The binder covers a mostly greasy face of the target, built from helices, loops and the chain's tail end. Isoleucine, leucine, tyrosine and phenylalanine side chains supply much of the surface, with charged arginine, lysine and glutamate around them. The target is a DNA-binding response regulator from the Chryseobacterium group, and the sequence shown may be only one domain of it. The binder is a nanobody, a single antibody domain that reaches its target mainly through three loops, CDR1, CDR2 and CDR3. Every structure and every outcome here is computed; none is measured in a laboratory.

Target sequence: MKVETFSKNTNQKPINISKREREIIKLYCEGNEVKKIASLLNISEFTVKSHLKNIYKKLGVRNARELSSYFENFS
Starting nanobody: QVQLVESGGGLVQAGGSLRLSCAASGYIDNIISIGWYRQAPGKERELVAGINLVLDRIYYADSVKGRFTISRDNAKNTVYLQMNSLKPEDTAVYYCAASLFNNPGLLYWGQGTQVTVSS

A model of the two together, with the target as the first chain:
Amino acid sequence: MKVETFSKNTNQKPINISKREREIIKLYCEGNEVKKIASLLNISEFTVKSHLKNIYKKLGVRNARELSSYFENFS
Amino acid sequence: QVQLVESGGGLVQAGGSLRLSCAASGYIDNIISIGWYRQAPGKERELVAGINLVLDRIYYADSVKGRFTISRDNAKNTVYLQMNSLKPEDTAVYYCAASLFNNPGLLYWGQGTQVTVSS
């Protein structure tokens, strides 16, 4: 079955996920705590939390569980 | 918008190999994952292999484990499916499909490429 882009509405715009945000998504979804992510990336815990807040807003998710579920269907 | 173009299909004898390519263009930084699906006549389309480009996770269906290998070439924005030890049961149209950040529940499909494995 082929699926067109949202066929009736062409206003769909890409979500802009920065390189740093992708790094944080990966580490967070691997189960790392904020403190460990901050250490691995050599940034403050405050900065990691700020990135997570922005990620949540961009993806329309409310918490870590919803973030992980965002990527769980294989595709 | 993302576009996907498959290539590499064809006719091959049982036991042979083929490599499929899925070349992505457009908003490629918006891709979460690329999967290879196949559909044999009279059957439902099924996922056979996939790669999550954000989480660096790879999936294989049990029917192809050990025979098929998915890989990527980031410089060419291309995902490959190496199909070894092919069987007549692998005969199908093979599609690549992408999931995007802006709508992860919706797949964007390529046109498909025919793979035919003769006895």
């Amino acid at each position: 079955m082929k699926v067109e882009t949202f066929s009736k509405n062409t206003n769909q715009k890409p979500i802009n996920i920065s390189k740093r945000e992708r790094e944080i998504i990966k580490l967070y979804c691997e189960g790392n705590e904020v403190k460990k992510i901050a250490s691995l990336l050599n940034i403050s815990e405050f900065t990691v939390k700020s990135h997570l807040k922005n990620i949540y807003k961009k993806l329309g998710v409310r918490n870590a569980r919803e973030l992980s579920s965002y990527f769980e269907n294989f595709s | 918008q993302v576009q996907l173009v498959e290539s590499g299909g064809g006719l091959v004898q049982a036991g042979g190999s083929l490599r499929l390519s899925c070349a992505a263009s457009g908003y490629i930084d918006n891709i979460i994952s690329i999967g290879w699906y196949r559909q044999a006549p009279g059957k439902e389309r099924e996922l056979v292999a996939g790669i999550n480009l954000v989480l660096d996770r790879i999936y294989y269906a049990d029917s192809v484990k050990g025979r098929f290998t998915i890989s990527r070439d980031n410089a060419k924005n291309t995902v490959y499916l190496q199909m070894n030890s092919l069987k007549p049961e692998d005969t199908a149209v093979y599609y690549c499909a992408a999931s995007l950040f802006n709508n992860p529940g919706l797949l964007y499909w390529g046109q498909g490429t025919q793979v035919t494995v003769s006895s």

Residues are numbered in order along each chain, not by an antibody scheme. In the starting model, CDR1 lies near the target's Pro14 and Tyr70, CDR2 near Cys29, Lys26 and Phe71, and CDR3 near Ile15, Ile17 and Leu59. Each mutant below is compared with the template, the best design so far, which at first is the starting nanobody.

## Ser99, Phe101 and Leu107

What happens when CDR3 takes p.Ser99Ala, p.Phe101Leu and p.Leu107Tyr together? Predicted affinity stays about level, and the template is kept. Leu101 holds the contacts Phe101 had with the target's Ile15, Ile17, Leu59 and Phe71, and its backbone hydrogen bond to Tyr70. Tyr107 adds a side-chain hydrogen bond to the backbone of the target's Asn73, but binder Asn30 loses Pro14 and binder Ile32 loses Tyr70. Gains and losses may roughly cancel.

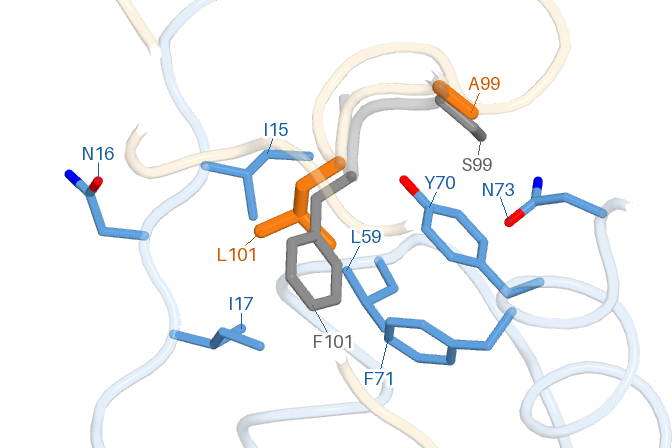
p.Ser99Ala and p.Phe101Leu in close-up, with the old side chains gray, the new ones orange, and target residues including Ile15, Leu59, Tyr70 and Phe71 blue. Throughout, dashed lines are the polar contacts of just the one model drawn; the description keeps to bonds found in a majority of the models.

## Asn102 to glutamine

Asn102, in CDR3, rests against the target's Ile15. What does p.Asn102Gln do? It is predicted to improve binding, so the swap joins the template. Gln102 still touches Ile15, and its side chain now also meets Gln12 and hydrogen-bonds to the backbone of Lys13. Glutamine keeps asparagine's amide on a longer side chain, which probably helps it reach that bond, though the whole pose also shifts.

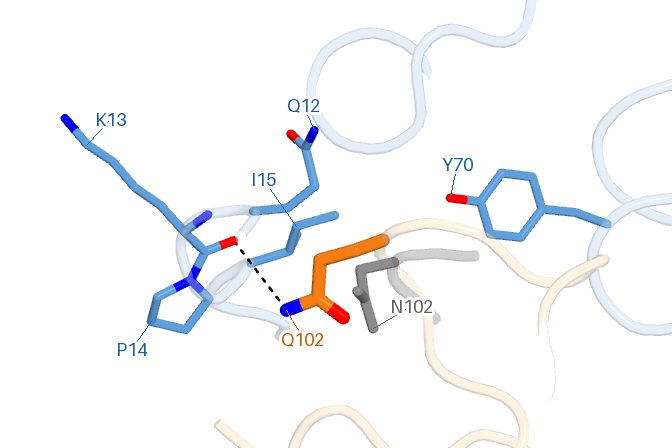
p.Asn102Gln in close-up, with the target's Gln12, Lys13, Pro14, Ile15 and Tyr70.

## Gln102 to proline

What if the same position becomes rigid, through p.Gln102Pro? Predicted affinity falls, and the template keeps Gln102. Pro102 still touches the target's Ile15, and its backbone bonds to Tyr70, a bond that Phe101 gives up. Gone are the contact with Gln12 and the side-chain bond to the backbone of Lys13. Proline has no amide in its side chain to replace that bond, a likely part of the loss, although the pose moves too.

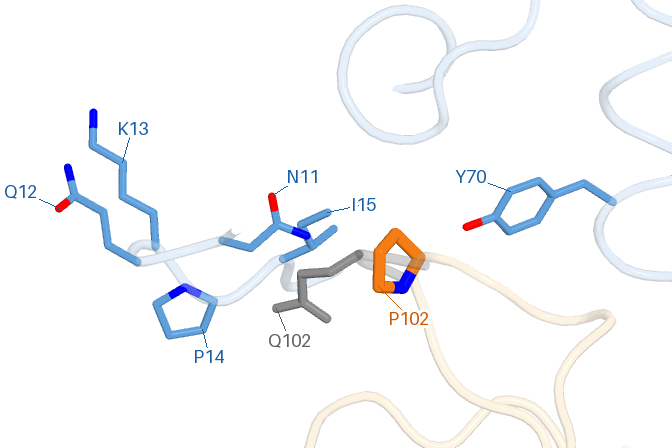
p.Gln102Pro in close-up, with target residues including Gln12, Lys13, Ile15 and Tyr70.

## Val54 to phenylalanine

Val54, in CDR2, sits against the target's Phe71. Does a large aromatic ring, p.Val54Phe, do better there? It is predicted to be very harmful, and the template stays as it is. Yet Phe54 touches more of the target, adding Arg22 and Ile25 to Phe71. Elsewhere, binder Asn30 loses Pro14 and Asp56 loses its packing against Lys26. These modest losses don't clearly account for so large a drop.

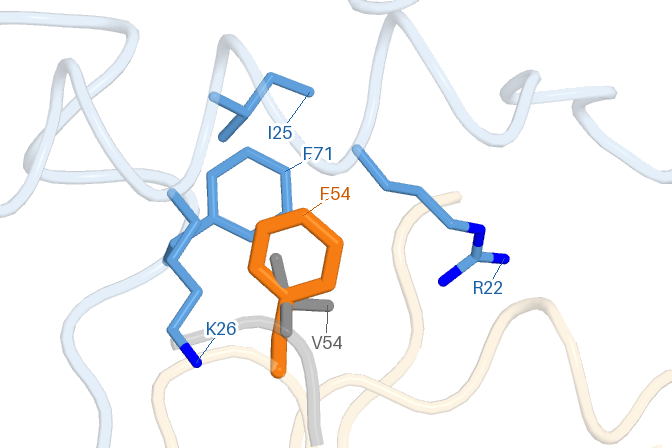
p.Val54Phe in close-up, with the target's Arg22, Ile25, Lys26 and Phe71.

## Leu106 to arginine

Leu106 is a CDR3 residue with no steady partner on the target. What follows from p.Leu106Arg? The swap is predicted to be harmless, no more, and the template is unchanged. Arg106 lies against the target's Phe6, the pose shifts, and binder Ser99 gains a hydrogen bond to Asn73. A long, charged side chain seems to be tolerated here, perhaps because the leucine was contributing little.

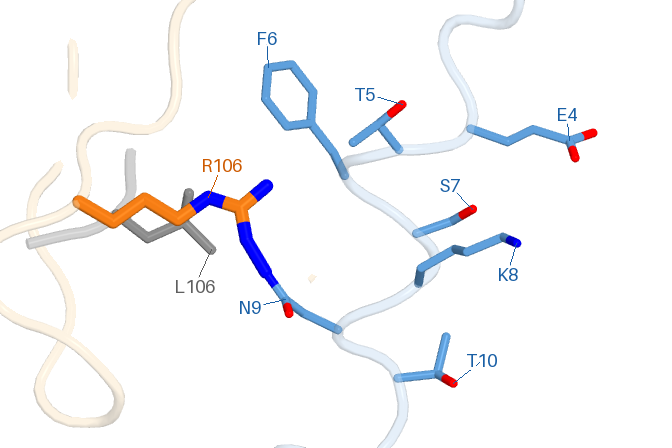
p.Leu106Arg in close-up, with target residues including Thr5, Phe6, Ser7 and Lys8.

## Ile51 to methionine

Can p.Ile51Met, in CDR2, improve a position that only grazes the target's Phe74? Predicted affinity hardly moves, and the template remains. Met51 grazes Phe74 just as Ile51 did. Around it, binder Tyr27 gains Lys13 and a side-chain bond to the backbone of Gln12, and Ser99 bonds to Asn73, while Tyr59 loses Phe74. One greasy side chain replaces another, which fits the small effect.

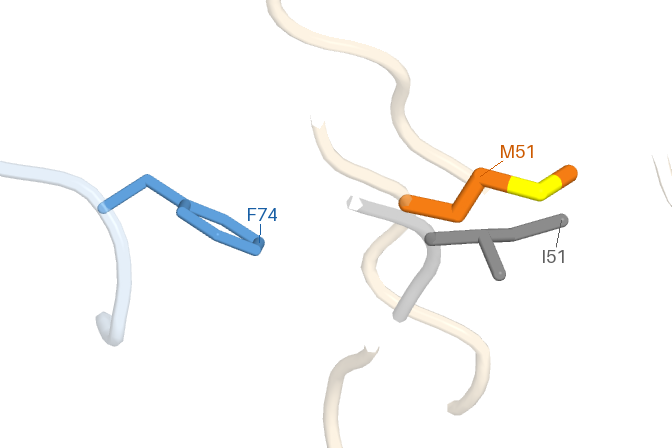
p.Ile51Met in close-up, with the target's Phe74.

## Asn30 to valine

Asn30, in CDR1, lies beside the target's Pro14 and Ile15. Would the greasier p.Asn30Val suit them better? It is predicted to impair binding, so Asn30 stays. In the template, the asparagine side chain touches both residues and hydrogen-bonds to the backbone of Ile15. Val30 only brushes Ile15, and the pose shifts. Valine's side chain cannot form hydrogen bonds, which plausibly explains part of the fall.

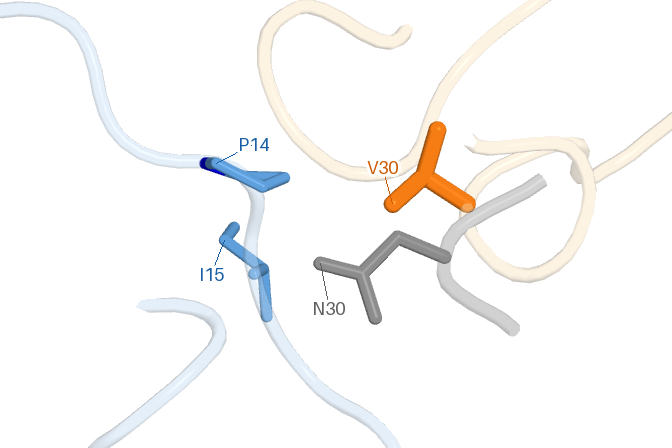
p.Asn30Val in close-up, with the target's Pro14 and Ile15.

## Gly105 to arginine

Gly105, in CDR3, has no steady contact with the target. What does p.Gly105Arg change? Predicted affinity rises, and the template now carries Arg105. The contacts don't say why, since arginine makes no steady contact either.

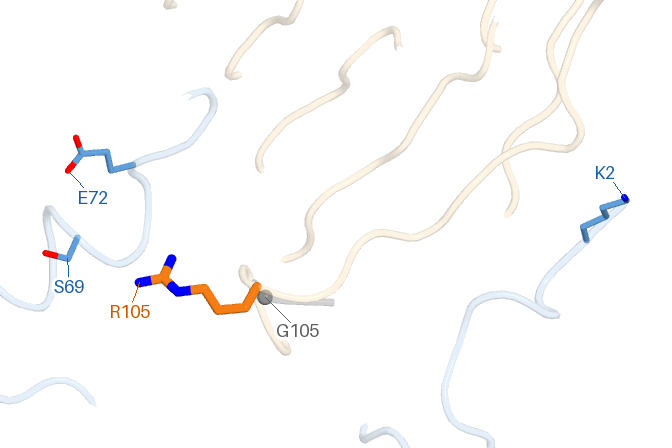
p.Gly105Arg in close-up, with the target's Lys2, Ser69 and Glu72.

## Gly35 to asparagine

Gly35, at the end of CDR1, just grazes the target's Phe74. Is there room for p.Gly35Asn? Predicted affinity is lower, and the template keeps its glycine. Asn35 does settle against Phe74, but binder Ser33 loses its own contact with that residue. The larger side chain may simply displace a neighbor, so a new contact need not be a net gain.

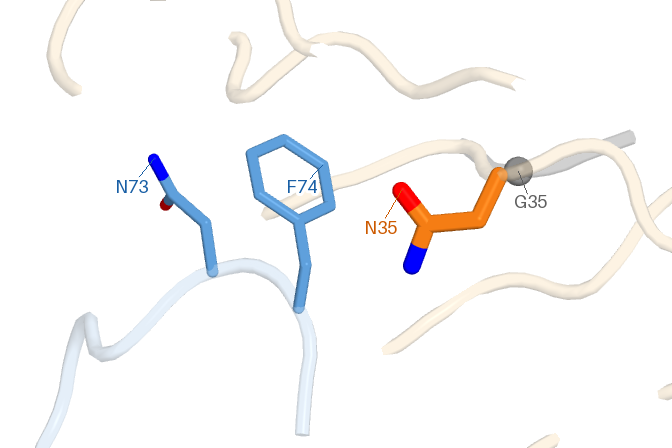
p.Gly35Asn in close-up, with the target's Asn73 and Phe74.

## Val54, Phe101 and Leu106

What if p.Val54Phe returns, now together with p.Phe101Leu and p.Leu106Arg? Predicted affinity rises sharply, and all three swaps enter the template. Phe54 again reaches the target's Arg22, Ile25 and Phe71. Leu101 exchanges Ile17 and Arg22 for Ile15, keeping Phe71 and the backbone bond to Tyr70. Arg106 grazes Ser7, and the backbone of binder Leu53 now bonds to Arg22. Perhaps the smaller Leu101 makes room for the larger Phe54, but this mutant cannot divide the credit.

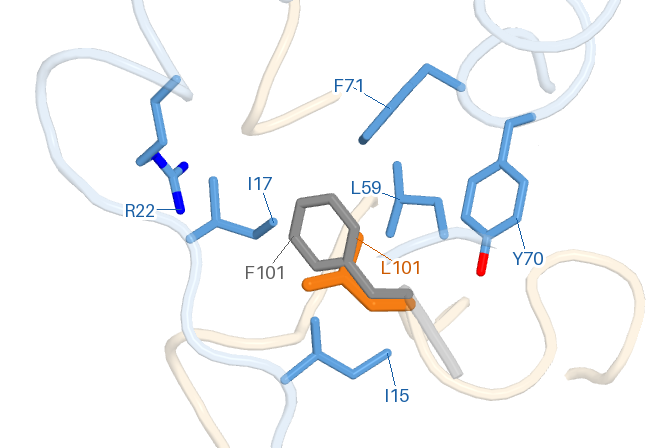
p.Phe101Leu in close-up, with target residues including Ile15, Ile17, Arg22, Tyr70 and Phe71.

## Asn30, Ser33 and Asp56

How does the template take p.Asn30Asp and p.Ser33Asp in CDR1 with p.Asp56Glu in CDR2? The trio is predicted to impair binding, and none of it is kept. Asp30 still bonds to the backbone of the target's Ile15 but packs against Pro14 instead of Ile15. Asp33 keeps Ser33's bond to Asn73 and its contact with Phe74. Glu56 stays against Lys26 without Asp56's salt bridge, while binder Leu55 gains Glu72. Which swap does the harm cannot be read from the trio.

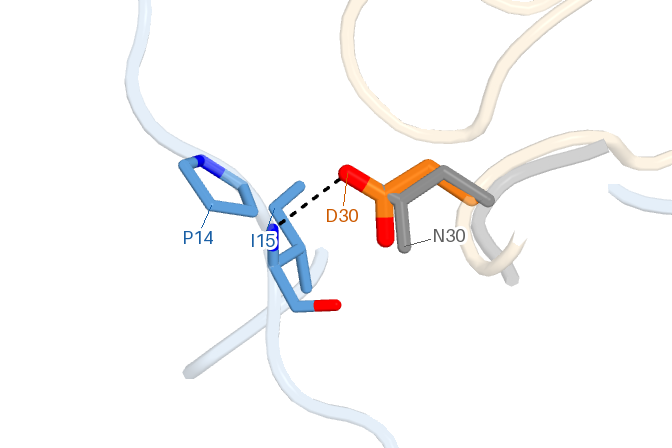
p.Asn30Asp in close-up, with the target's Pro14 and Ile15.

## Tyr59, Asn103 and Arg105

What is the effect of p.Tyr59Arg in CDR2 with p.Asn103Gly and p.Arg105Ser in CDR3? Predicted affinity drops steeply, and the template is retained. Arg59 still lies against the target's Phe74, as Tyr59 did. Position 103 has no steady contact before or after, and Ser105 grazes Asn73 where Arg105 grazed Lys2. The pose shifts, binder Asn52 gains Phe74, and Ser33 loses its bond to Asn73. Losing tyrosine's aromatic ring beside Phe74 may matter, but the three swaps are not separated.

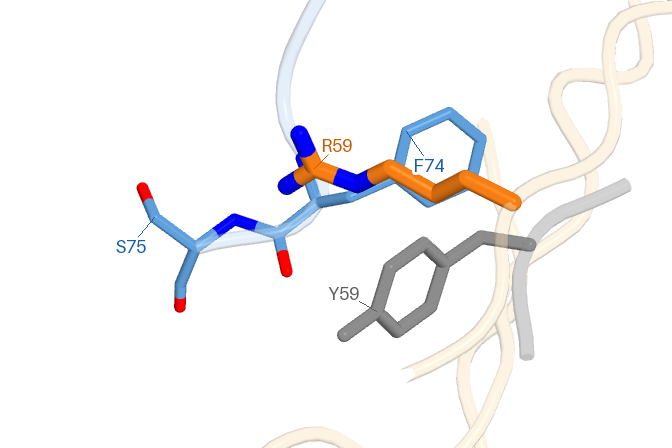
p.Tyr59Arg in close-up, with the target's Phe74 and Ser75.

## Asn30 to aspartate

What does p.Asn30Asp do alone? It too is predicted to be harmful, so Asn30 remains in the template. The side-chain bond to the backbone of the target's Ile15 survives, and packing moves from Ile15 to Pro14. The contacts explain little. Aspartate does bring a negative charge that asparagine lacks, and this spot may not welcome it.

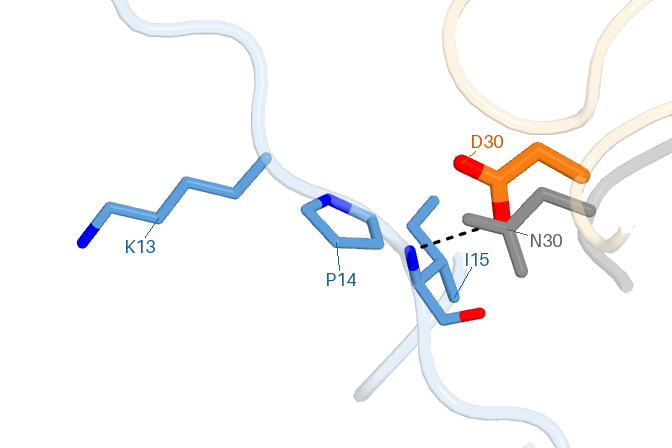
p.Asn30Asp in close-up, with the target's Lys13, Pro14 and Ile15.

## Asp29 to asparagine

Next door in CDR1, Asp29 grazes the target's Arg22. Does removing its charge with p.Asp29Asn matter? Predicted affinity is essentially unchanged, and the template keeps Asp29. The backbone of Asn29 now hydrogen-bonds to Arg22. That gain may be offset by losing a negative charge close to a positive one.

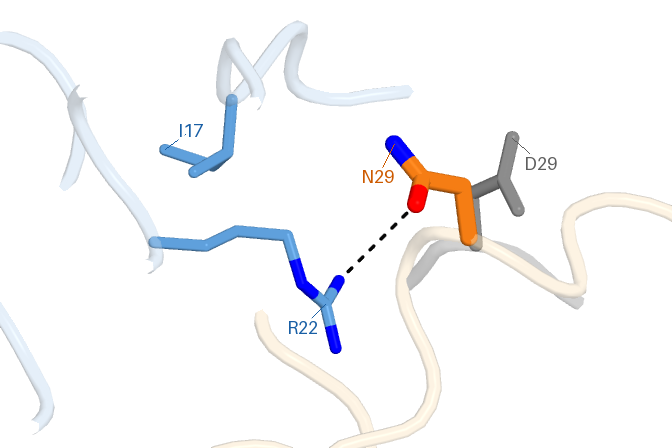
p.Asp29Asn in close-up, with the target's Ile17 and Arg22.

## Asp56 to glutamate

Asp56, in CDR2, forms a salt bridge with the target's Lys26. Can p.Asp56Glu, equally acidic but longer, replace it? The swap is predicted to be neutral, and the template does not change. Glu56 still lies against Lys26, though the salt bridge is no longer seen. Keeping the negative charge near the lysine may be enough.

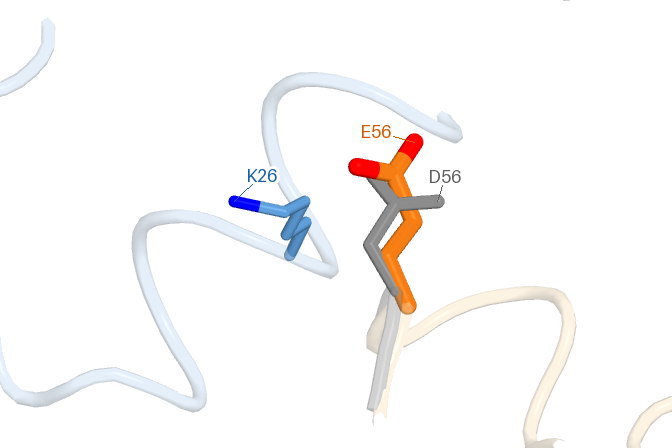
p.Asp56Glu in close-up, with the target's Lys26.

## Ile32, Leu55 and Arg57

What becomes of the template with p.Ile32Arg in CDR1 plus p.Leu55Gln and p.Arg57Phe in CDR2? Predicted affinity is far lower, and all three are dropped. In the template, Ile32 sits against the target's Tyr70 and Phe71, Leu55 against Cys29 and Phe71, and Arg57 grazes Cys29, Glu30 and Glu72. The mutant's modelled placement is too uncertain to compare contacts. Putting charged or polar side chains where two greasy ones met a greasy surface is a likely problem, but the blame cannot be shared out.

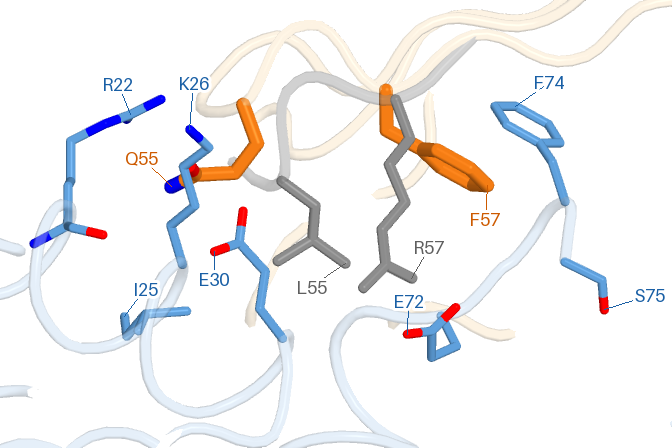
p.Leu55Gln and p.Arg57Phe in close-up, the mutant laid onto the earlier design's pose, with target residues including Arg22, Lys26, Glu30 and Glu72.

## Gly50, Phe54 and Leu101

Can p.Gly50Met and p.Phe54Gln in CDR2 work with p.Leu101Phe in CDR3? Together they are predicted to be severely harmful, and the template stands. Met50 gains the target's Asn73 and Phe74. Gln54 bonds to Arg22 and touches Phe71 but loses Ile25. Phe101 trades Ile15 for Ile17 and Leu59, keeping Phe71 and the backbone bond to Tyr70. The pose shifts, Ser33 loses Phe74, and Leu53 loses its backbone bond to Arg22. Polar glutamine may suit the greasy part of this site poorly, but the swaps arrive together.

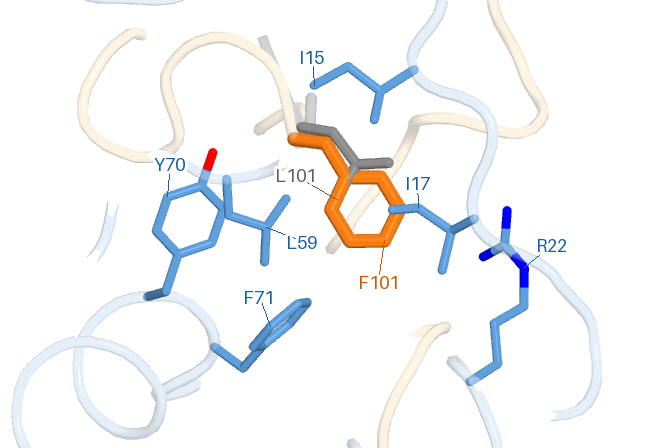
p.Leu101Phe in close-up, with target residues including Ile15, Ile17, Leu59, Tyr70 and Phe71.

## Phe54 to valine

With Leu101 and Arg106 in place, does position 54 still need its ring, or will p.Phe54Val do? Predicted affinity falls, and Phe54 stays. Val54 keeps the target's Phe71 but loses Arg22 and Ile25, and the backbone bond from binder Leu53 to Arg22 disappears. Valine is probably too small to fill the space the ring occupies in this template.

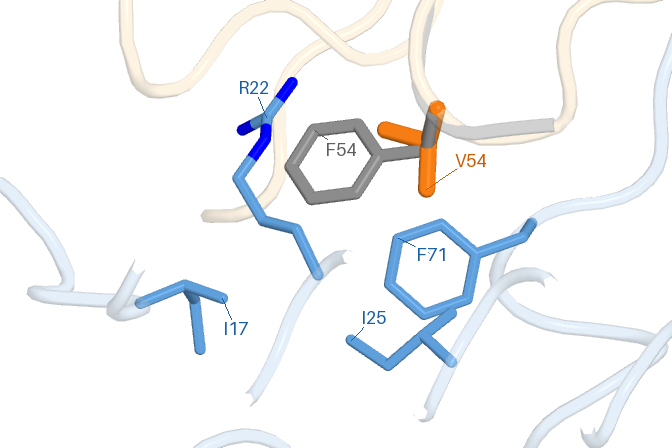
p.Phe54Val in close-up, with the target's Ile17, Arg22, Ile25 and Phe71.

## Phe54 to glutamate

Arg22 is positively charged, so might the acidic p.Phe54Glu pair with it and pay its way? Predicted affinity plunges, and the template keeps Phe54. The salt bridge to the target's Arg22 does form, and Phe71 is still touched, but Ile25 is lost. Binder Asn30 loses Ile15, Ile32 loses Tyr70, and Leu53 loses its backbone bond to Arg22. One charge pair seems not to repay placing a charge on a largely greasy patch.

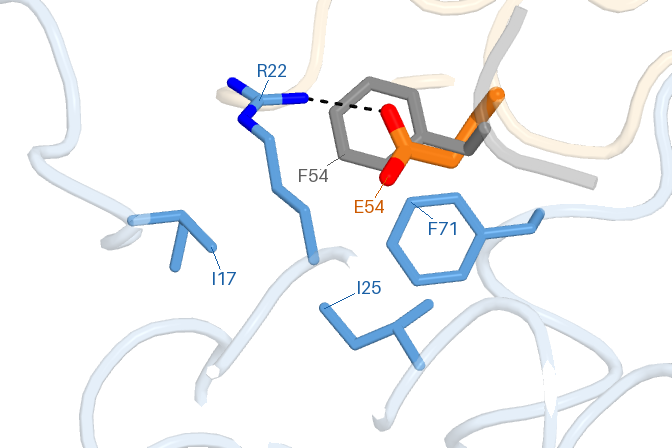
p.Phe54Glu in close-up, with the target's Ile17, Arg22, Ile25 and Phe71.

## What this target wants from a binder

The best design is the last template, which differs from the starting nanobody by p.Val54Phe, p.Phe101Leu, p.Asn102Gln, p.Gly105Arg and p.Leu106Arg. Its predicted affinity is far higher than the start's, and its modelled interface is confident.

Final nanobody: QVQLVESGGGLVQAGGSLRLSCAASGYIDNIISIGWYRQAPGKERELVAGINLFLDRIYYADSVKGRFTISRDNAKNTVYLQMNSLKPEDTAVYYCAASLLQNPRRLYWGQGTQVTVSS

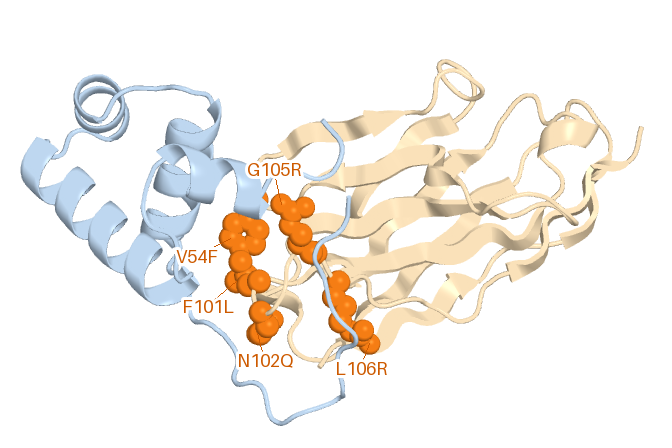
The whole final complex, with the target pale blue, the binder pale orange, and the side chains that differ from the start shown as orange spheres.

The predictions favor a greasy center with polar contacts around it. At position 54 they favor phenylalanine against the target's Arg22, Ile25 and Phe71, but only in the right company: the ring is predicted to hurt in an earlier template and to help once Leu101 and Arg106 arrive with it. In that later setting, valine is predicted to be worse and glutamate much worse. Ile32 and Leu55 supply more greasy contact with Tyr70, Phe71 and Cys29; polar replacements there fare badly, though only tested together and alongside a third swap.

At the edge, position 102 favors glutamine, long enough to bond to the backbone of Lys13, over asparagine or proline. Position 30 favors asparagine, with both valine and aspartate predicted to be worse. Position 56 accepts either acid near Lys26. Tyr59 is best left facing Phe74, although its one replacement came with two other swaps. Gly35 appears to need to stay small.

Arg105 is predicted to help for reasons the contacts do not show. Positions 29 and 51 tolerate the single swaps tried, as did 106 in an earlier template. What the predictions advise against is placing charge on the greasy center, giving up side-chain bonds to the target's backbone, and judging a swap by its new contacts alone.